A protein surface that mixes exposed hydrocarbon with charged groups sets a binder two tasks: to cover the nonpolar side chains closely, and to leave the charges with either water or a suitable partner. The site considered here, on a bacterial transcriptional regulator of the HxlR family, is such a surface, built mostly from helices. All structures and binding outcomes that follow come from computation, and none has been measured.

The target sequence is: MKHITSRWGVLVLLVLAGETRRFSELRRLIGGVSERMLAQTLQWLEADGLVRRVAYEVVPPHVEYSLTPLGQQAAAKVRDLADWIEGSVPQIVQHWNQAPAN

The starting design, a 92-residue minibinder, is: PKYTIIIEIFAGAFSILAEKVIKLADDGGNPSTSDIIKVAFMLFEEVKKSVVDLIKDIVGDPDERREEIKEAERILEDTFKDVLKKIFKKFQ

Structure prediction before any mutation:
Amino acid sequence: MKHITSRWGVLVLLVLAGETRRFSELRRLIGGVSERMLAQTLQWLEADGLVRRVAYEVVPPHVEYSLTPLGQQAAAKVRDLADWIEGSVPQIVQHWNQAPAN
Amino acid sequence: PKYTIIIEIFAGAFSILAEKVIKLADDGGNPSTSDIIKVAFMLFEEVKKSVVDLIKDIVGDPDERREEIKEAERILEDTFKDVLKKIFKKFQ
């Protein structure tokens, strides 16, 4: 799997955490992702069971995306990692700046 | 392997968070390369633990679970090697 696609996958999981979204909402919220790359990322995540795609038989056609239970588990762990970094790294950097000299 | 995409997601998360560590080190007065590597390794270990724990939680068959964990470790180690190359290039 290509490295750039996995990074878009991370953002898709985090944006879908706790809320069903349409394709246009995902593209707007993620920013910087092309339509082609977002569609490819969603297909990738759906194929492995992380994302659920629901297409409604209406006019105009309406498609929604949400996390599966497995996708929610993965997103939660990624969120915990991000929170750990955001909470810890400023303190670690502060220690770097104060020199270890003892 | 059946869960390759999940594994790749955690590798992607590691890459994103490691880049944040590198940026903070660059902005923060250029600590030693070994200090930066230590934090990157701590992050690598946390990411590995997270994906291994998830695999243990969702994969019931012992042989399949062992294979998925082996693949996760391989992919994350390769990603960590890429992170180390970036650190050495930027801070050496």
């Amino acid at each position: 799997m290509k490295h750039i696609t996995s990074r878009w996958g991370v953002l898709v999981l985090l944006v879908l955490a706790g809320e069903t979204r349409r394709f246009s909402e995902l593209r707007r919220l993620i920013g910087g992702v092309s339509e082609r790359m977002l569609a490819q990322t969603l297909q990738w995540l759906e194929a492995d069971g992380l994302v659920r795609r629901v297409a409604y038989e209406v006019v105009p056609p309406h498609v929604e995306y949400s996390l599966t239970p497995l996708g929610q588990q993965a997103a939660a762990k990624v969120r915990d990692l991000a929170d750990w970094i955001e909470g810890s790294v400023p303190q670690i950097v502060q220690h770097w700046n104060q020199a270890p000299a003892n | 392997p059946k869960y390759t995409i999940i594994i790749e997601i955690f590798a992607g998360a590691f890459s994103i968070l490691a880049e944040k560590v590198i940026k903070l080190a660059d902005d923060g007065g250029n600590p030693s390369t070994s200090d930066i590597i230590k934090v990157a390794f701590m992050l690598f270990e946390e990411v590995k633990k997270s994906v291994v724990d998830l695999i243990k939680d969702i994969v019931g068959d012992p042989d399949e679970r062992r294979e998925e964990i082996k693949e996760a470790e391989r992919i994350l180690e390769d990603t960590f090697k890429d992170v180390l190359k970036k650190i050495f290039k930027k801070f050496q």

The binder lays its first two helices against the target. Each variant is made from the best design so far, called the template, and is compared with it. Mutations always belong to the binder, and target residues are identified as such.

With K20R installed, the binder is predicted to improve. K20, in the first helix, lies against target E86 and forms a salt bridge with it. Arginine keeps the bridge, although the accompanying packing is lost. Its guanidinium group may offer the carboxylate better hydrogen-bonding geometry than the lysine amine does. K20R enters the template.

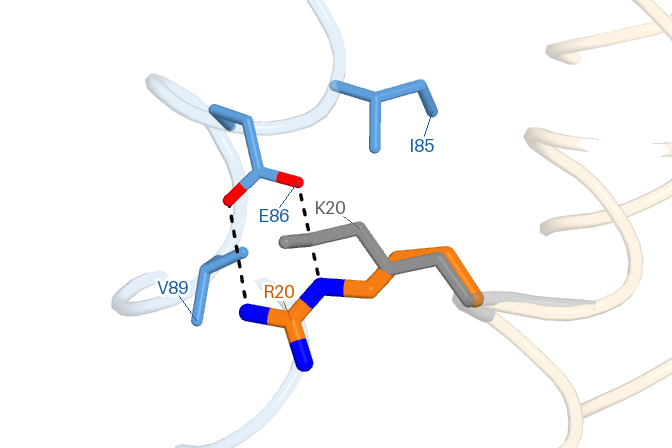
K20R near target I85, E86 and V89, with the old side chain gray, the new one orange and target residues blue, as in all the close-ups. Here and below, any dashes link polar atoms that lie close in one sampled model; the discussion ignores those that don't recur across predictions.

Evaluation of R20N+I36F indicates that the pair greatly hurts predicted binding. No reliable bound structure emerges, so the new contacts are unknown. Asparagine is short and neutral and cannot reproduce the salt bridge to target E86, while phenylalanine adds bulk at a second-helix position that only grazes target W96. Either could be responsible, and the template is retained.

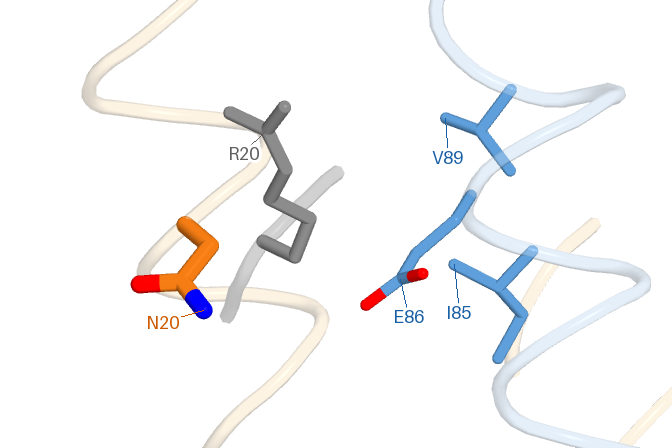
R20N, shown with target I85, E86 and V89.

For G12M, the computed verdict is destabilizing for binding. G12, in the first helix, makes only faint contact with target S6, R7 and V10. Methionine packs against these and target H3, but binder I16 loses its contact with target R7, and binder E19 loses its salt bridge to the same arginine. The long side chain apparently gains its contacts by displacing more useful ones, and it is not kept.

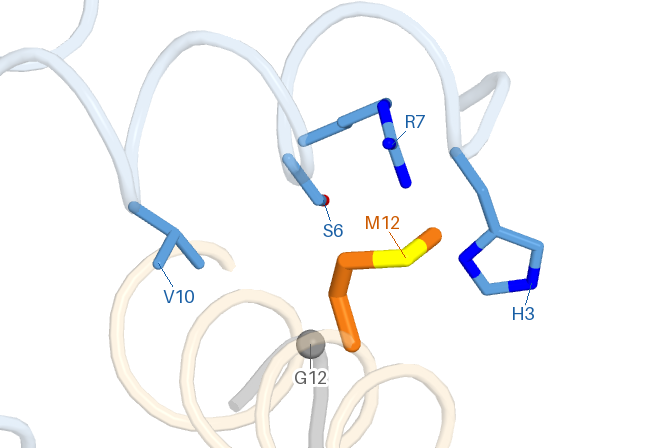
G12M beside target H3, S6, R7 and V10.

Installing I5F+G28A+E46K gives a superior binder in the prediction. I5, at the start of the first helix, rests against target D48. Phenylalanine spreads across target T5, S6, W44 and L45, with a backbone hydrogen bond to D48. A28 only brushes target V93 and N97, and K46 lies against target W84 as the glutamate did. The ring's wider coverage is the most visible explanation, although no mutation is tested alone. All three are carried forward.

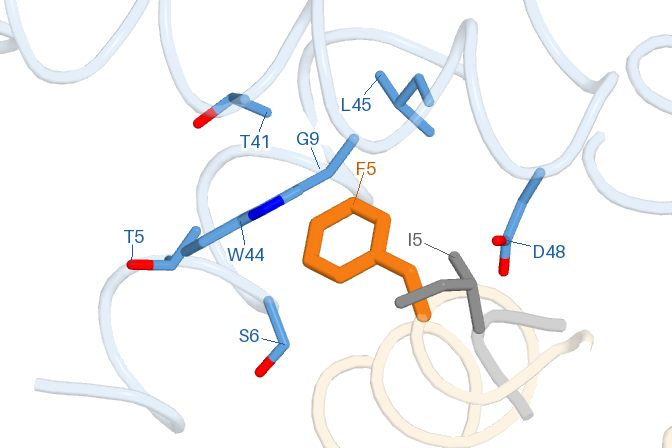
I5F among target T5, S6, G9, T41, W44, L45 and D48.

When F5Y+I6F+L17Q is evaluated, predicted binding suffers. Y5 stays against target W44 and L45 and adds hydrogen bonds to the backbone of target T5 and G9. F6 keeps the backbone hydrogen bond to target D48 and the contact with target L50, but no longer packs against D48. Q17 occupies the leucine's place among target L81, A82 and I85. Burying an amide among these nonpolar groups is a plausible cost, though the three effects cannot be separated. The template stands.

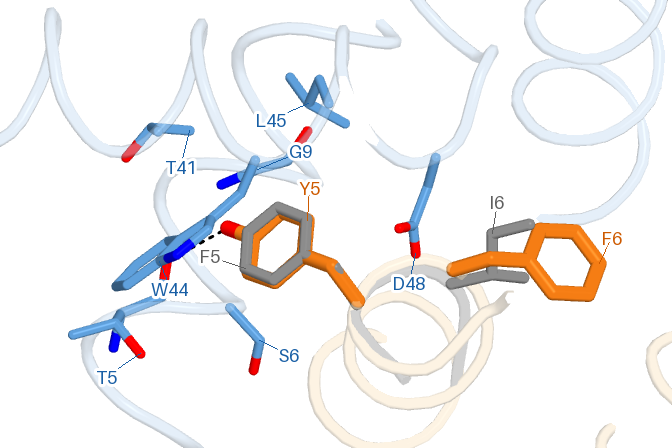
F5Y and I6F, with target T5, S6, G9, T41, W44, L45 and D48.

The variant I6M+L24Y is computed to be stabilizing for binding. Like isoleucine, M6 touches target L50 and makes a backbone hydrogen bond to target D48, but it also reaches target L70. Farther along the first helix, L24 had touched target V89; tyrosine instead lies against target E86 and P90 and hydrogen-bonds to E86. Binder Y3 also gains contact with target L70, and binder T4 a backbone hydrogen bond to target D48. Both ends of the helix thus seem better secured, and both mutations join the template.

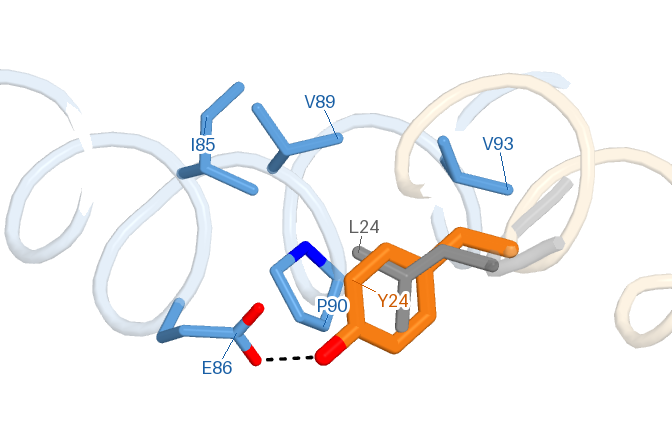
L24Y near target I85, E86, V89, P90 and V93.

With E19W+L43M in place, the binder is expected to prove far inferior. Tryptophan gives up the salt bridge from E19 to target R7 and finds no stable contact in exchange. M43, in the second helix, meets target W84 and I85 just as leucine did. Binder Y24 gains target V93, but binder T4, I9 and A13 lose their contacts with target D48, L45 and V78, respectively. The missing charge pair may loosen the first helix, although the methionine could contribute. Neither mutation is kept.

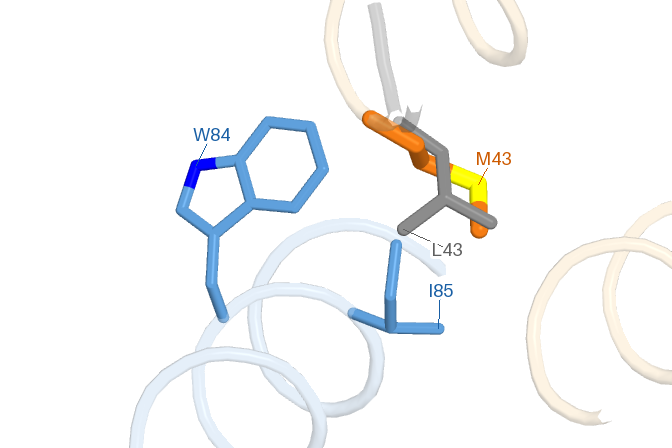
L43M against target W84 and I85.

Evaluated alone, L17I hurts predicted binding. Isoleucine keeps target L81 and I85 but misses target A82. Binder Y24 also loses its packing against target E86 and P90, while contacts shift around target V89, I92 and W96. The two side chains are isomers, so shape is the likely cause: isoleucine branches next to the backbone, whereas leucine carries its branch farther into the site. Leucine stays.

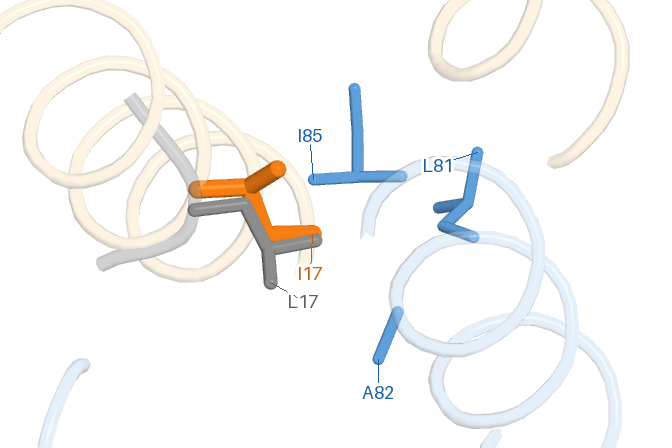
L17I with target L81, A82 and I85.

The computed verdict on F10D is strongly destabilizing. F10 extends from the first helix into a patch formed by target A74, K77, V78 and L81. With aspartate, the complex can no longer be modelled with confidence. The mutation removes a large nonpolar surface and would put a carboxylate in largely hydrophobic surroundings, a cost that target K77 seems unable to offset. F10 is retained.

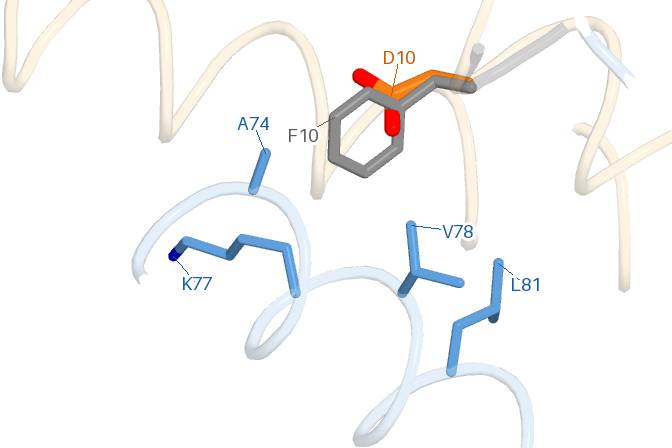
F10D and target A74, K77, V78 and L81.

Introducing A13L+R20E+S50Y yields a binder predicted to be inferior. L13 adds target L81 to the alanine's contact with target V78, and Y50 extends the serine's contact with target K77 to D80 and L81. However, E20 replaces the salt bridge to target E86 with a like charge and merely grazes target I85. Binder F5 and I9 also lose some packing. Charge reversal and crowding by the larger side chains are both reasonable explanations, and the template is unchanged.

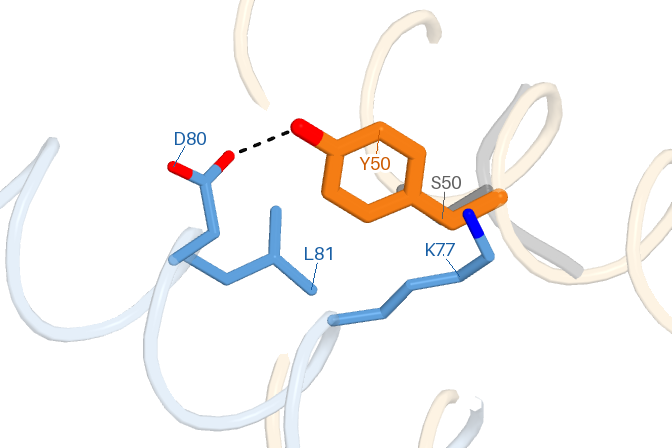
S50Y alongside target K77, D80 and L81.

Evaluation of F5K+E8P+G12A shows a loss in modelled binding. Lysine abandons the broad surface covered by F5, including target T41, W44 and L45, and lies only against target D48. P8 loses the backbone hydrogen bond that E8 made with target S6, while A12 settles against target S6 and R7. The hydrogen bonds from binder T4 and M6 to target D48 also disappear. Removing the ring and introducing a proline probably unsettle the start of the helix, so the variant is set aside.

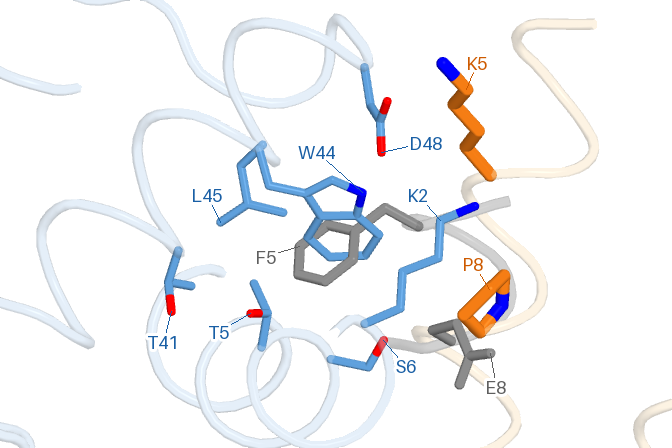
F5K and E8P near target K2, T5, S6, T41, W44, L45 and D48.

L54D is judged severely destabilizing for predicted binding. L54, in the second helix, rests on target Q73, A74 and K77, adjoining the patch occupied by binder F10. The aspartate variant has no dependable bound model. As at position 10, the surface appears to need hydrocarbon cover more than an acidic partner for target K77. The template keeps its leucine.

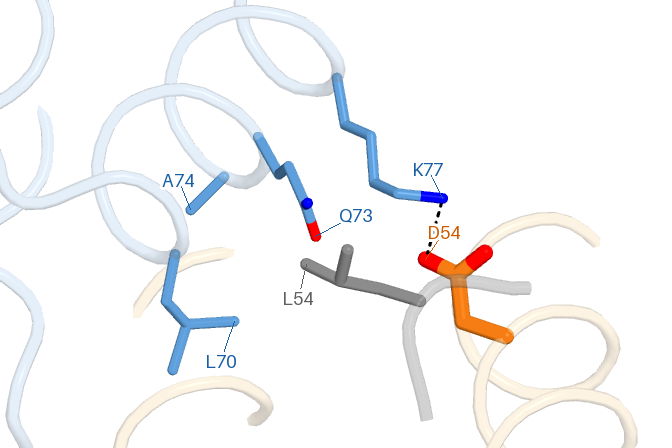
L54D with target L70, Q73, A74 and K77.

With G12S installed, the binder is predicted to be roughly equivalent. Where glycine made little contact, serine hydrogen-bonds to target S6 and touches S6 and R7, but binder S15 loses its hydrogen bond to target R7. One polar interaction seems to be traded for another. Considered with G12M, this suggests room for a small side chain but little reward for it, and glycine remains.

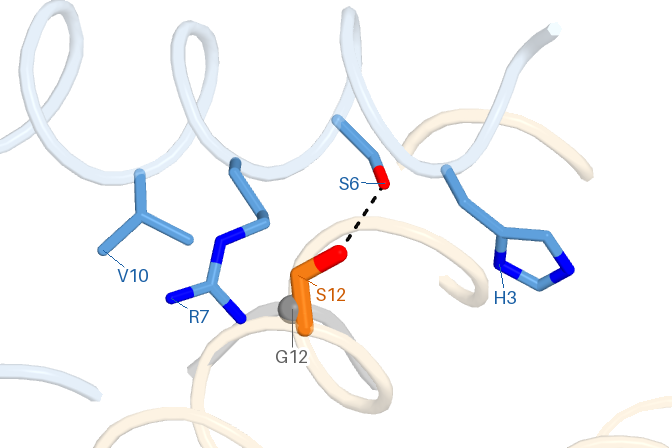
G12S beside target H3, S6, R7 and V10.

Binding is next evaluated for T33A+D35N, which neither clearly helps nor hurts in the prediction. Both positions are in the second helix. Position 33 has no persistent target contact with either residue, and N35 lies against target W96 as aspartate did. That contact seems not to depend on a negative charge. The pair is not adopted.

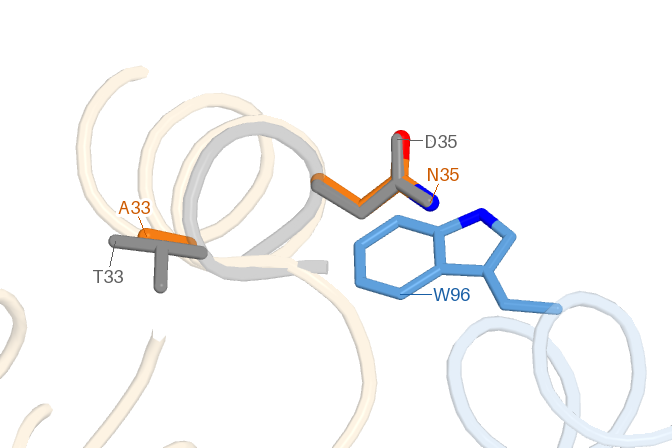
D35N and T33A, with target W96.

For F5Y+E19D+I36V, the computed verdict is approximately neutral. Tyrosine again covers target W44 and L45 and hydrogen-bonds to the backbone of target T5 and G9, although binder I9 loses contact with L45. D19 preserves the salt bridge to target R7, and V36 still touches target W96. Each mutation conserves the essential chemistry of its position. The tolerance of tyrosine here suggests that I6F or L17Q caused the earlier decline, though the template has changed in between. None of the three is carried forward.

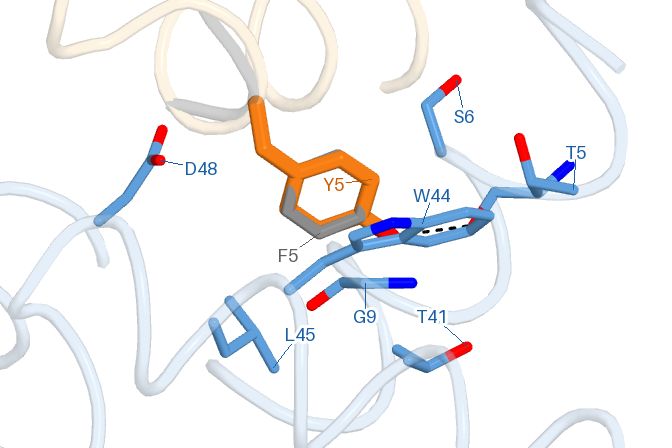
F5Y among target T5, S6, G9, T41, W44, L45 and D48.

With E19V+I36N+L43W installed, the binder is expected to be much poorer. Valine forfeits the salt bridge to target R7, asparagine loses the isoleucine's contact with target W96, and the bulky W43 still meets target W84 and I85. Binder V39 gains target I92, but binder T4, M6 and I9 all lose contacts. Both variants that remove the acid at position 19 fare badly, yet both also alter L43, so the blame cannot be assigned to one position. The template is retained.

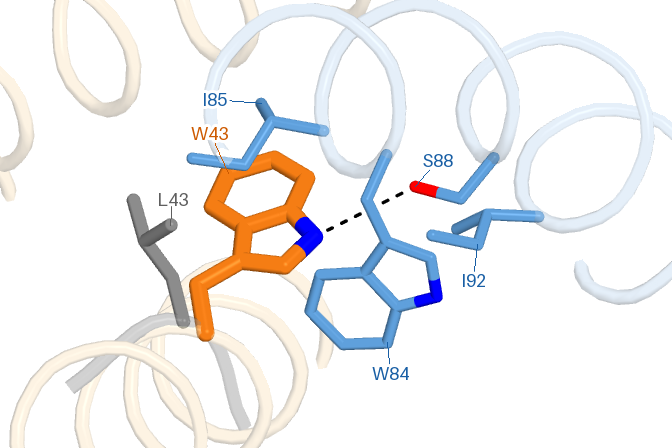
L43W near target W84, I85, S88 and I92.

Evaluation of A28F+V39A+S50P indicates great harm to predicted binding. F28, despite its size, only skims target N97. A39 keeps target W96 but loses the valine's contact with target V89. P50 still touches target K77, but a proline within a helix cannot donate the usual backbone hydrogen bond. Binder T4, I9 and A13 lose contacts too, which would fit a distorted second helix shifting the first, although no single cause is isolated. The variant is discarded.

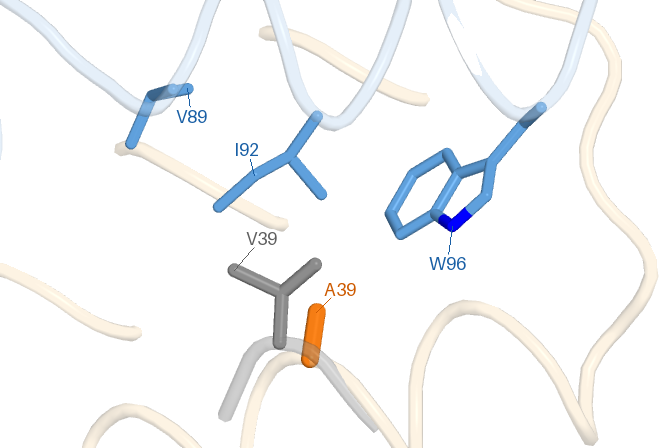
V39A with target V89, I92 and W96.

R74D is computed to be about neutral for binding. This position is in the binder's third helix, where neither arginine nor aspartate makes lasting contact with the target. The charge reversal is presumably too remote to matter, and the template is left as it is.

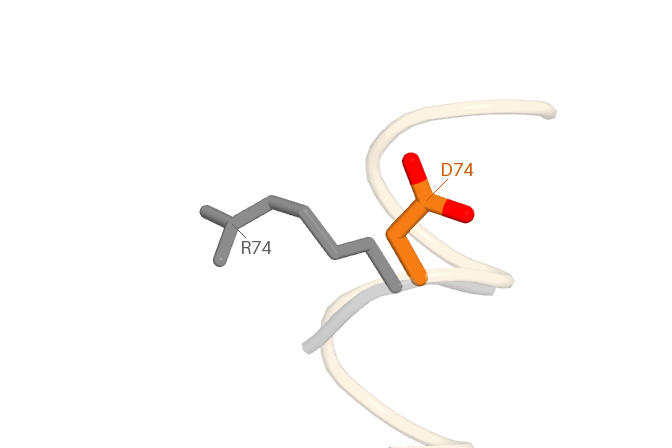
R74D, with no target residue close enough to be drawn.

The best design overall is therefore the template carrying I5F+I6M+K20R+L24Y+G28A+E46K. It is predicted to bind far better than the starting design, and its interface is modelled with confidence.

Its sequence is: PKYTFMIEIFAGAFSILAERVIKYADDAGNPSTSDIIKVAFMLFEKVKKSVVDLIKDIVGDPDERREEIKEAERILEDTFKDVLKKIFKKFQ

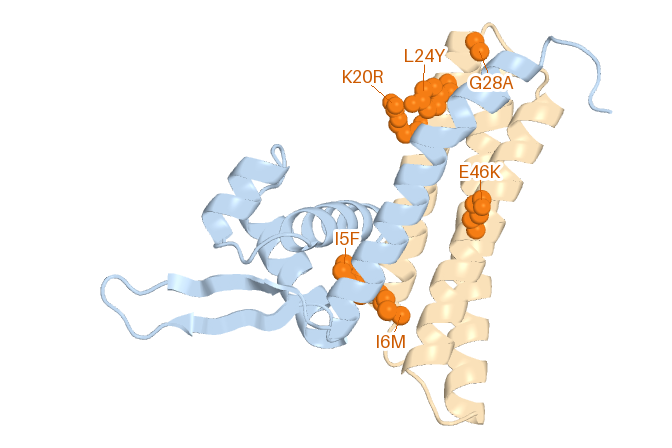
The whole final complex, with the target pale blue, the binder pale orange and the side chains that differ from the start as orange spheres.

For this target, the predictions favor a hydrophobic core shared between two binder helices. The clearest preferences are for F10 against target A74, K77, V78 and L81, for L54 beside it, and for leucine over its isomer at position 17, facing target L81, A82 and I85. The best design also has an aromatic ring at position 5 over target W44 and L45, methionine at 6 reaching target L50 and L70, and nonpolar residues at 36, 39 and 43 along target W84, I85, V89 and W96, although these were tested only in combinations.

Around that core, the predictions favor complementary polar groups: arginine at 20 and, less certainly, tyrosine at 24 for target E86, an acid at 19 for target R7, and backbone hydrogen bonds to target D48. They disfavor carboxylates in the core and a long side chain at 12, and the variants that place proline in a contact helix or remove either salt bridge also fare poorly. Added contacts appear to be worthwhile only when the neighboring interactions survive.